# Reshaping a minibinder for a Sphingomonas GAF domain protein

A tryptophan sits where the first strand of this target, a GAF domain-containing protein from Sphingomonas, gives way to a short helix. Hydrophobic side chains surround it, and charged loops lie nearby. All structures here were computed, and each outcome reflects a predicted interface, with no affinity measured.

Target sequence: MDVYGAHVGSWLDVFSNEKKRQLAVDQSGALAMRGSEELERIVDVVRDYYRTQYAAISIIDKRMQTLLAERGLGVTETPRNTAFCAVTVRQGGQMLVIPDARSDPRFEEFDSVINDPFVRFYAGAPITDPAGLALGAICVADSEPLAGDFDQSLLVIMAREVERELASRMKAVVTPLT

Starting binder, 74 residues: SNDLDVRIEKDGGRYQLIVNIGGRDHAVPPVGSVDELERAAAEYFSQSADRALVAEAVREPLRRLLRRVRAADQ

Co-folded model of the target and the binder:
């Protein structure tokens, strides 16, 4: 019997950080925003600007990625453990840009890379709560690799707009109209 | 223990991924090839929020282990 092993890290840190993040998701009211007209418009803006096949606003909720708004994907939930946006969330507020997922050892075996929609290009900006905890991402993706440099400025701007929309919803939930 | 560790055990033509969380082993069902191992892990880890989180945490270390196992098989 042959054994190949590796140390990953601290499981307490992994679960404690996720508990804090998931609490922020639960308290944000973000999942109730699915189908929001304004979020749909934001997704259209980024998809049109970047000329990509796919765009979405996602929330990483427990074991799932939930899409609040999307274009071209045709789904509303996918498993978190093979979602690009789950990696964006774990990067602590940093953008994730993957020019070609088939050439990236982190992603080449992802279900969305080896099967429909055959993602090659991905770029995602984290969406955070007021305390800076990442709830999900706004992203664009394509089945063609990125040609040239990626101008992230609009995606970052639109991530802030999504955060403004979530904060407005949160304010309405906390102070209900009697 | 506060350790999160991952290992692959090869015995005969069978491969098994084991995740050790705080000293306790969590075994993915064994498979007949290293190529099947990553899919079996993904299916196993999709079954709960805790497992999905573990899958995210071990992704890079596991990719490196799979390269080592493939190299050793050649």
């Amino acid at each position: 019997m042959d054994v190949y092993g590796a140390h990953v890290g601290s499981w307490l840190d992994v679960f404690s950080n996720e508990k804090k993040r998931q609490l922020a998701v639960d308290q944000s009211g973000a999942l109730a925003m699915r189908g929001s007209e304004e979020l749909e418009r934001i997704v259209d803006v980024v998809r049109d600007y970047y000329r990509t096949q796919y765009a979405a606003i996602s929330i990483i909720d427990k074991r799932m990625q939930t899409l609040l708004a999307e274009r071209g994907l045709g789904v509303t939930e996918t498993p978190r453990n093979t979602a690009f946006c789950a990696v964006t969330v774990r990067q602590g507020g940093q953008m994730l840009v993957i020019p070609d997922a088939r050439s990236d050892p982190r992603f080449e075996e992802f279900d969305s890379v080896i099967n429909d929609p055959f993602v090659r290009f991905y770029a995602g900006a984290p969406i955070t709560d007021p305390a800076g905890l990442a709830l999900g991402a706004i992203c664009v993706a394509d089945s063609e690799p990125l040609a040239g440099d990626f101008d992230q400025s609009l995606l970052v701007i639109m991530a802030r707009e999504v955060e403004r929309e979530l904060a407005s919803r949160m304010k309405a939930v906390v102070t209900p109209l009697t | 223990s506060n350790d999160l560790d991952v290992r692959i055990e090869k015995d005969g033509g069978r491969y098994q991924l084991i995740v050790n969380i705080g000293g306790r082993d969590h075994a993915v069902p064994p498979v007949g090839s290293v190529d099947e191992l990553e899919r079996a892990a993904a299916e196993y880890f999709s079954q709960s929020a805790d497992r999905a989180l573990v899958a995210e945490a071990v992704r890079e270390p596991l990719r490196r282990l799979l390269r080592r196992v493939r190299a050793a098989d050649q």

The binder's first strand paired with the target's strand from D2 to G9. Its second helix ran past the target's Y4, V8, V14 and F15, while binder L4 and I21 met the tryptophan, W11. Each mutant was compared with the parent sequence, the best design up to that point.

## 1. E43R

E43R was expected to help. In the binder's first helix, E43 had made no lasting contact, whereas arginine formed a salt bridge with target E109. The charge reversal plausibly suited this acidic loop. Binder E38, R39 and A42 also settled against target P105, E108 and R106, respectively, though binder N2 lost its hold on target S10. This mutant became the parent sequence.

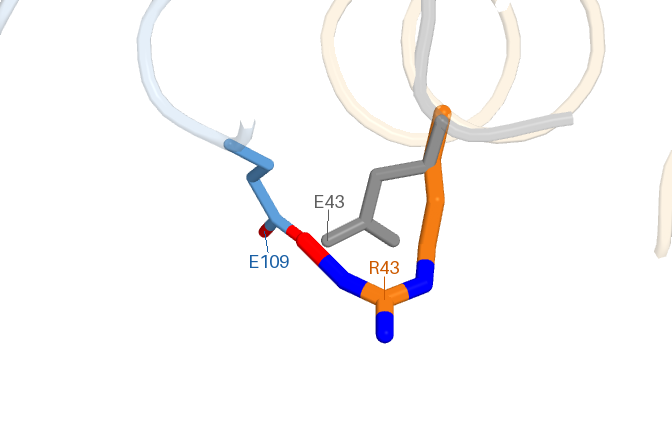
E43R beside target E109, with the old binder overlaid on the new pose, the old side chain gray, the new one orange and target residues blue. The close-ups each come from a single predicted structure, whose polar contacts are dashed; the text goes by what most predictions agree on, which may be fewer bonds.

## 2. A57Y

The prediction was that A57Y would hurt. Alanine in the second helix had only grazed target V8 and V14, and tyrosine reached V14 and R90. However, binder E38, R39 and A42 lost their new contacts, suggesting that fitting the ring into this parent disturbed the first helix. The substitution was not kept.

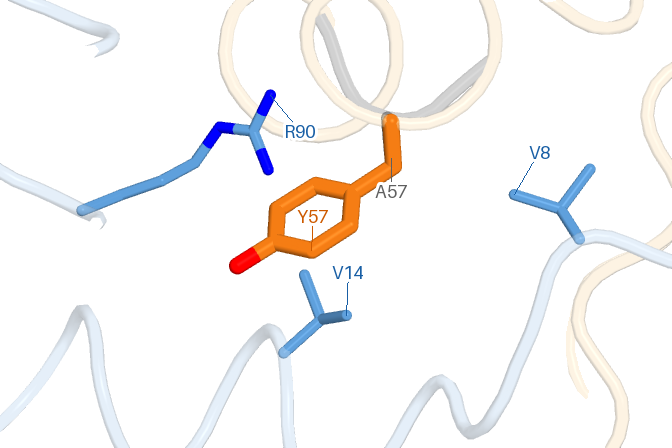
A57Y with target V8, V14 and R90, the old binder overlaid on the new pose.

## 3. V54A

V54A was expected to hurt badly. Binder V54, in the second helix, had rested against target F15, and with alanine no reliable complex emerged. This parent may have needed the valine's hydrophobic bulk, but there was no trustworthy pose to confirm that.

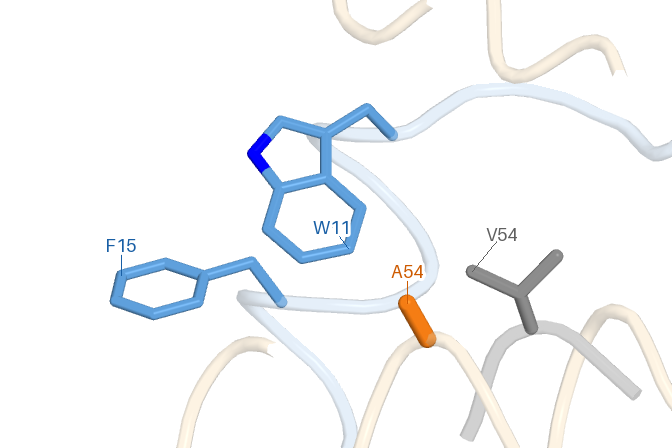
The V54A site with target W11 and F15.

## 4. N2Q

Lengthening the amide near the binder's N terminus, N2Q, was expected to hurt. Both residues made a backbone hydrogen bond with target W11 and touched L12. The losses were distant, including contacts from binder S46 and A52 to target N81, so the local chemistry did not explain the result.

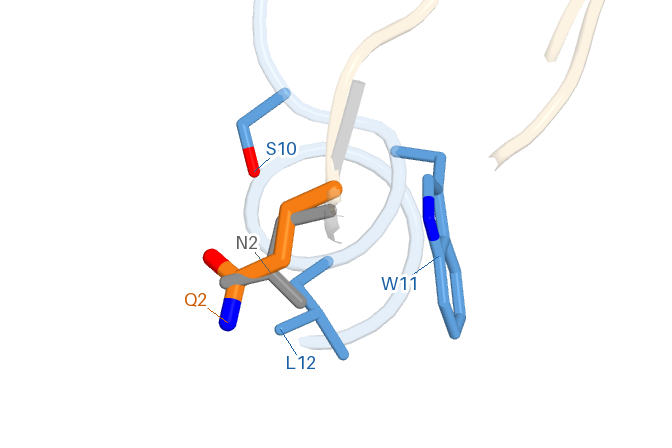
N2Q with target S10, W11 and L12.

## 5. E38R+D50E+L53F

Together, E38R+D50E+L53F were expected to hurt. Binder R38 only brushed target P105, where glutamate had packed. E50 still met target F15 but lacked the aspartate's salt bridge to target R63. F53 kept target E18 and gained V14, while giving up the leucine's contacts with F15 and R90. Any of these could have contributed, and none was kept.

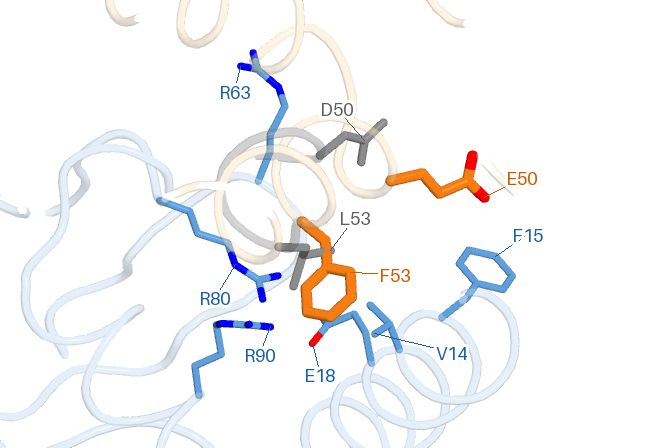
L53F and D50E with target V14, F15, E18, R63, R80 and R90.

## 6. V58I

On this parent, V58I was expected to hurt. Either side chain reached from the second helix to target V8, but binder R43 lost its salt bridge to target E109, and binder R39 and A42 lost contact too. The extra carbon may have shifted the helices in this background.

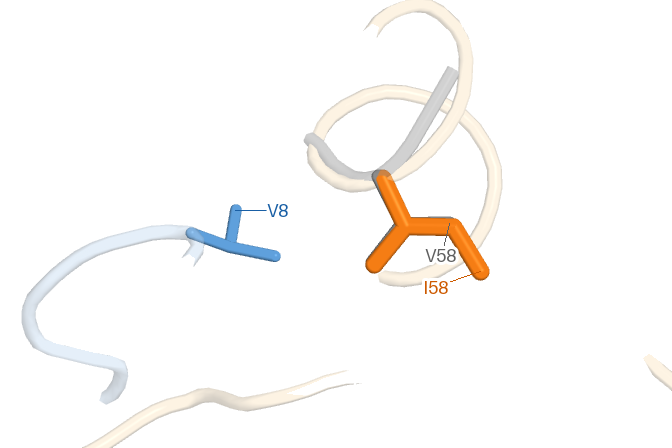
V58I against target V8, the old binder overlaid on the new pose.

## 7. A42V

A42V was expected to hurt. The first-helix alanine had nestled against target R106, whereas valine made only glancing contact with N81 and T82. The bridge from binder R43 broke, and binder E38 approached the like-charged target E109. A branched side chain was probably too bulky for that arrangement, and the parent sequence stood.

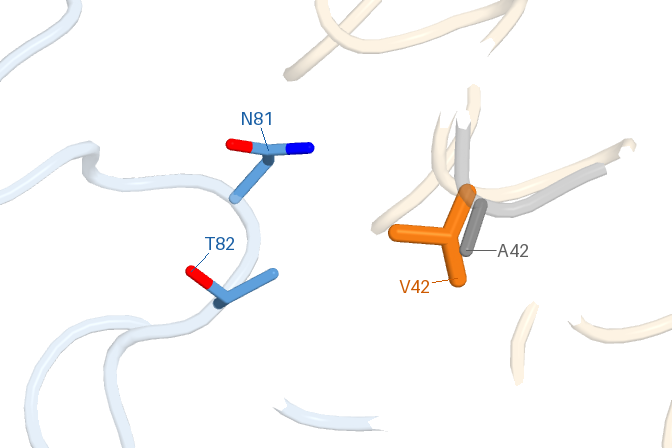
A42V near target N81 and T82, the old binder overlaid on the new pose.

## 8. A49P+V54A+A57Y

The combination A49P+V54A+A57Y was expected to help greatly. Proline, early in the second helix, gave up the alanine's contact with target R63. Binder position 54 exchanged target F15 for W11, which binder D50 and L53 now also touched, and Y57 lay against target V14 and R90.

V54A and A57Y had each been unfavorable alone. Perhaps the smaller residue let the helix settle toward W11 while the tyrosine supplied replacement bulk, or the proline altered how the helix began. No mutant separated these possibilities. All three substitutions entered the parent sequence.

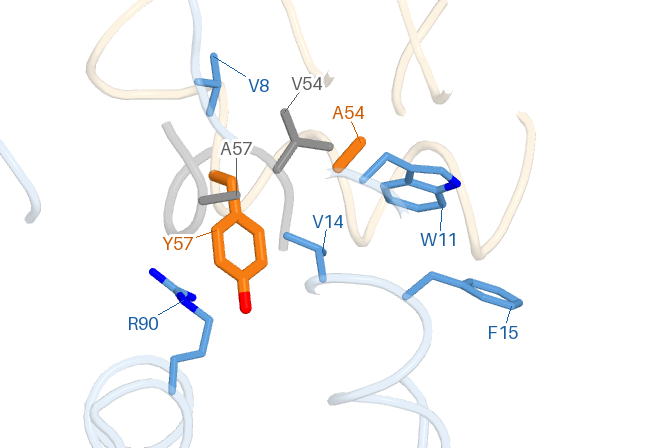
A57Y and V54A with target V8, W11, V14, F15 and R90.

## 9. V58I

Repeated on the new parent, V58I was expected to make little difference. Isoleucine again met target V8, and binder R67 gained a salt bridge to target E108. The repacked interface apparently tolerated the extra carbon, but the substitution was not adopted at this step.

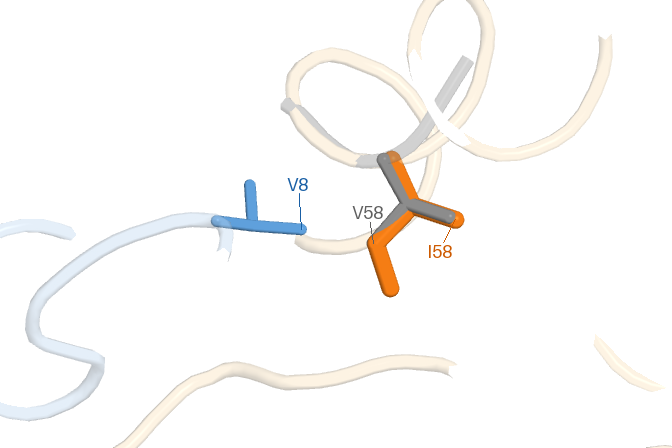
V58I beside target V8.

## 10. V28T+Q47E+V58I

V28T+Q47E+V58I was expected to help. Neither binder position 28, in a loop, nor 47, in the first helix, held a steady target contact before or after. I58 maintained the contact with target V8, and binder E56 lost a salt bridge to target R90.

Since V58I alone had been neutral, the other substitutions probably mattered, separately or in concert with it, though the contacts did not reveal how. All three were carried forward.

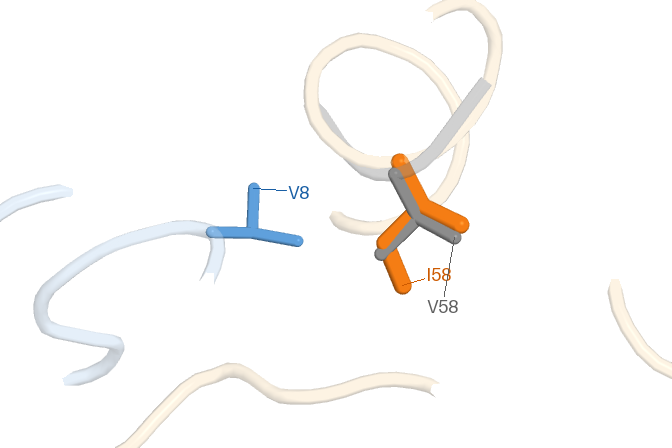
V58I and its neighbor on the target, V8.

## 11. A52V+A54V+E56L

A52V+A54V+E56L was expected to hurt severely, and yielded no dependable pose. In the parent, binder A52 had touched target R63, A54 had skimmed W11, and E56 had formed salt bridges with target R63 and R80. Leucine could not pair with those charges, and the valines may have crowded the helix, but the blame could not be divided.

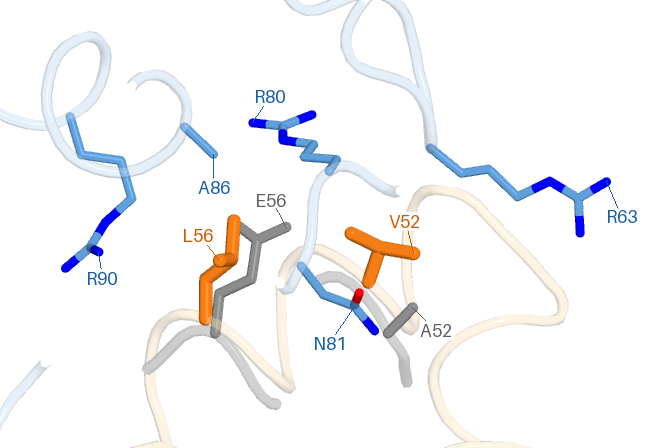
The E56L and A52V sites with target R63, R80, N81, A86 and R90.

## 12. D3N+E56M+P61S

D3N+E56M+P61S was expected to hurt a great deal. Binder N3 met target H7 just as aspartate had. M56 lay against target R80, N81 and A86 without the glutamate's salt bridges, and S61 largely lost the proline's contact with target V8. Removing the charge at 56 was a plausible cause, shared with the previous mutant, though never tested alone.

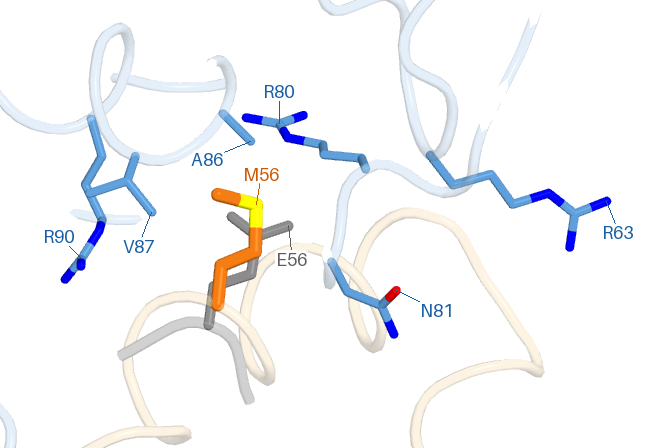
E56M among target R63, R80, N81, A86, V87 and R90.

## 13. L4F+L53F+V69F

Introducing phenylalanines with L4F+L53F+V69F was expected to hurt considerably. Binder F4 kept the strand pairing and extended to target V14 and F15. F53 gained target F15 and R80 but left W11, and F69 touched target D2 as well as Y4. Meanwhile, binder D50 lost W11 and binder E56 lost its bridge to target R63. The rings reached more of the target but may have pushed the helix out of position.

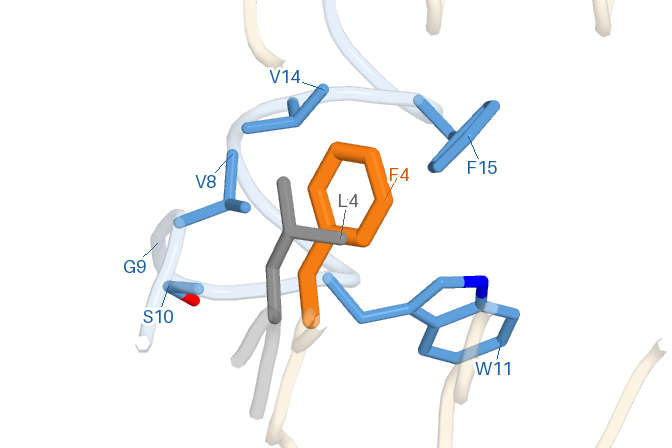
L4F with target V8, G9, S10, W11, V14 and F15.

## 14. R67H

R67H was expected to leave binding about the same. This second-helix arginine had scarcely reached target E108, and histidine made no persistent contact, so there was apparently little to lose. The parent sequence was retained.

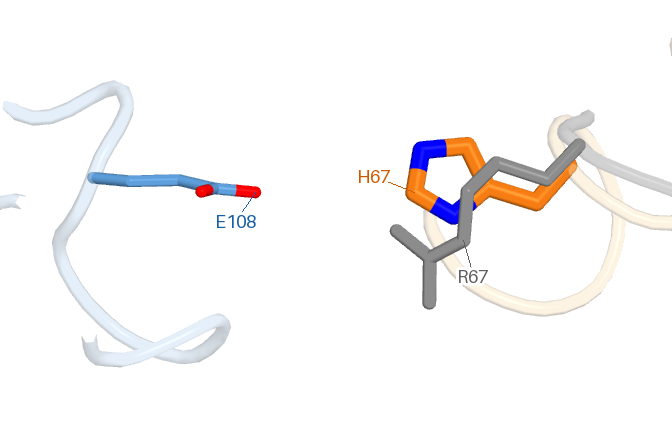
R67H near target E108.

## 15. I8L+E60Q+V69A

I8L+E60Q+V69A was expected to hurt substantially. Binder L8 preserved the backbone pairing with target Y4 and added packing against it, while A69 largely lost the valine's contact with that tyrosine. Q60 still met target R106, but without a complementary charge, and binder E56 again lost its bridge to target R63. Poorer packing, weaker charge attraction or both could have been responsible.

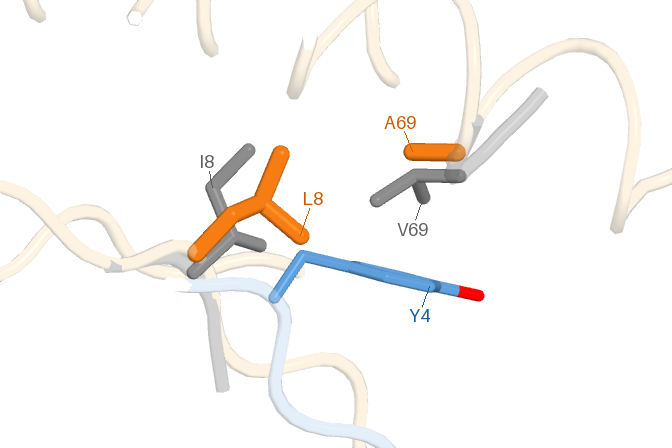
I8L and V69A around target Y4.

## What the predictions favor

The best design was mutant 10, carrying V28T+E43R+Q47E+A49P+V54A+A57Y+V58I. It was predicted to be far better than the start, and its interface was modelled with confidence.

Final binder: SNDLDVRIEKDGGRYQLIVNIGGRDHATPPVGSVDELERAAARYFSESPDRALAAEYIREPLRRLLRRVRAADQ

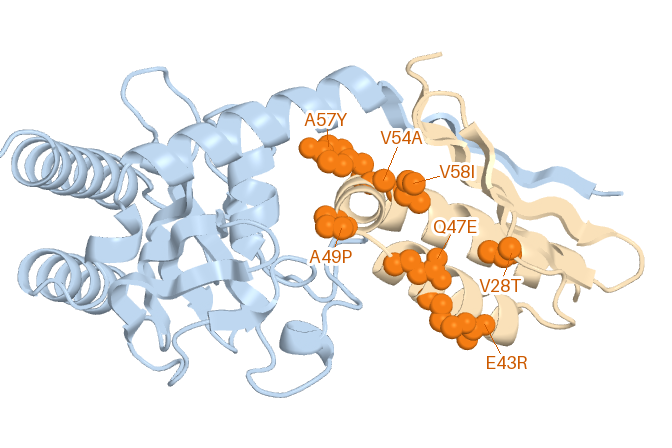
The final complex, with the target pale blue, the binder pale orange and side chains that differ from the start as orange spheres.

The predictions favor a binder strand whose residues 4, 6, 8 and 10 pair with the target's N-terminal backbone, beside a helix bearing moderately sized hydrophobic side chains. Binder L4, I21 and L53 covered target W11, binder I58 and P61 met V8, and binder L65 and V69 met Y4. A small residue at binder 54 and a tyrosine at 57 were favored only together, in the company of P49.

At the polar edge, the models favor an acid at binder 56, facing target R63 and R80, and positive charge toward target E109. Binder R43 first supplied that charge, but in the final complex the salt bridge came from the binder's own R63.

The changes to avoid are those that accompanied predicted losses: neutralizing binder 56, enlarging 42, placing phenylalanine at 53, or altering the size of 69. Most were tried only in combination, and positions 54, 57 and 58 showed how much an outcome could depend on the surrounding sequence.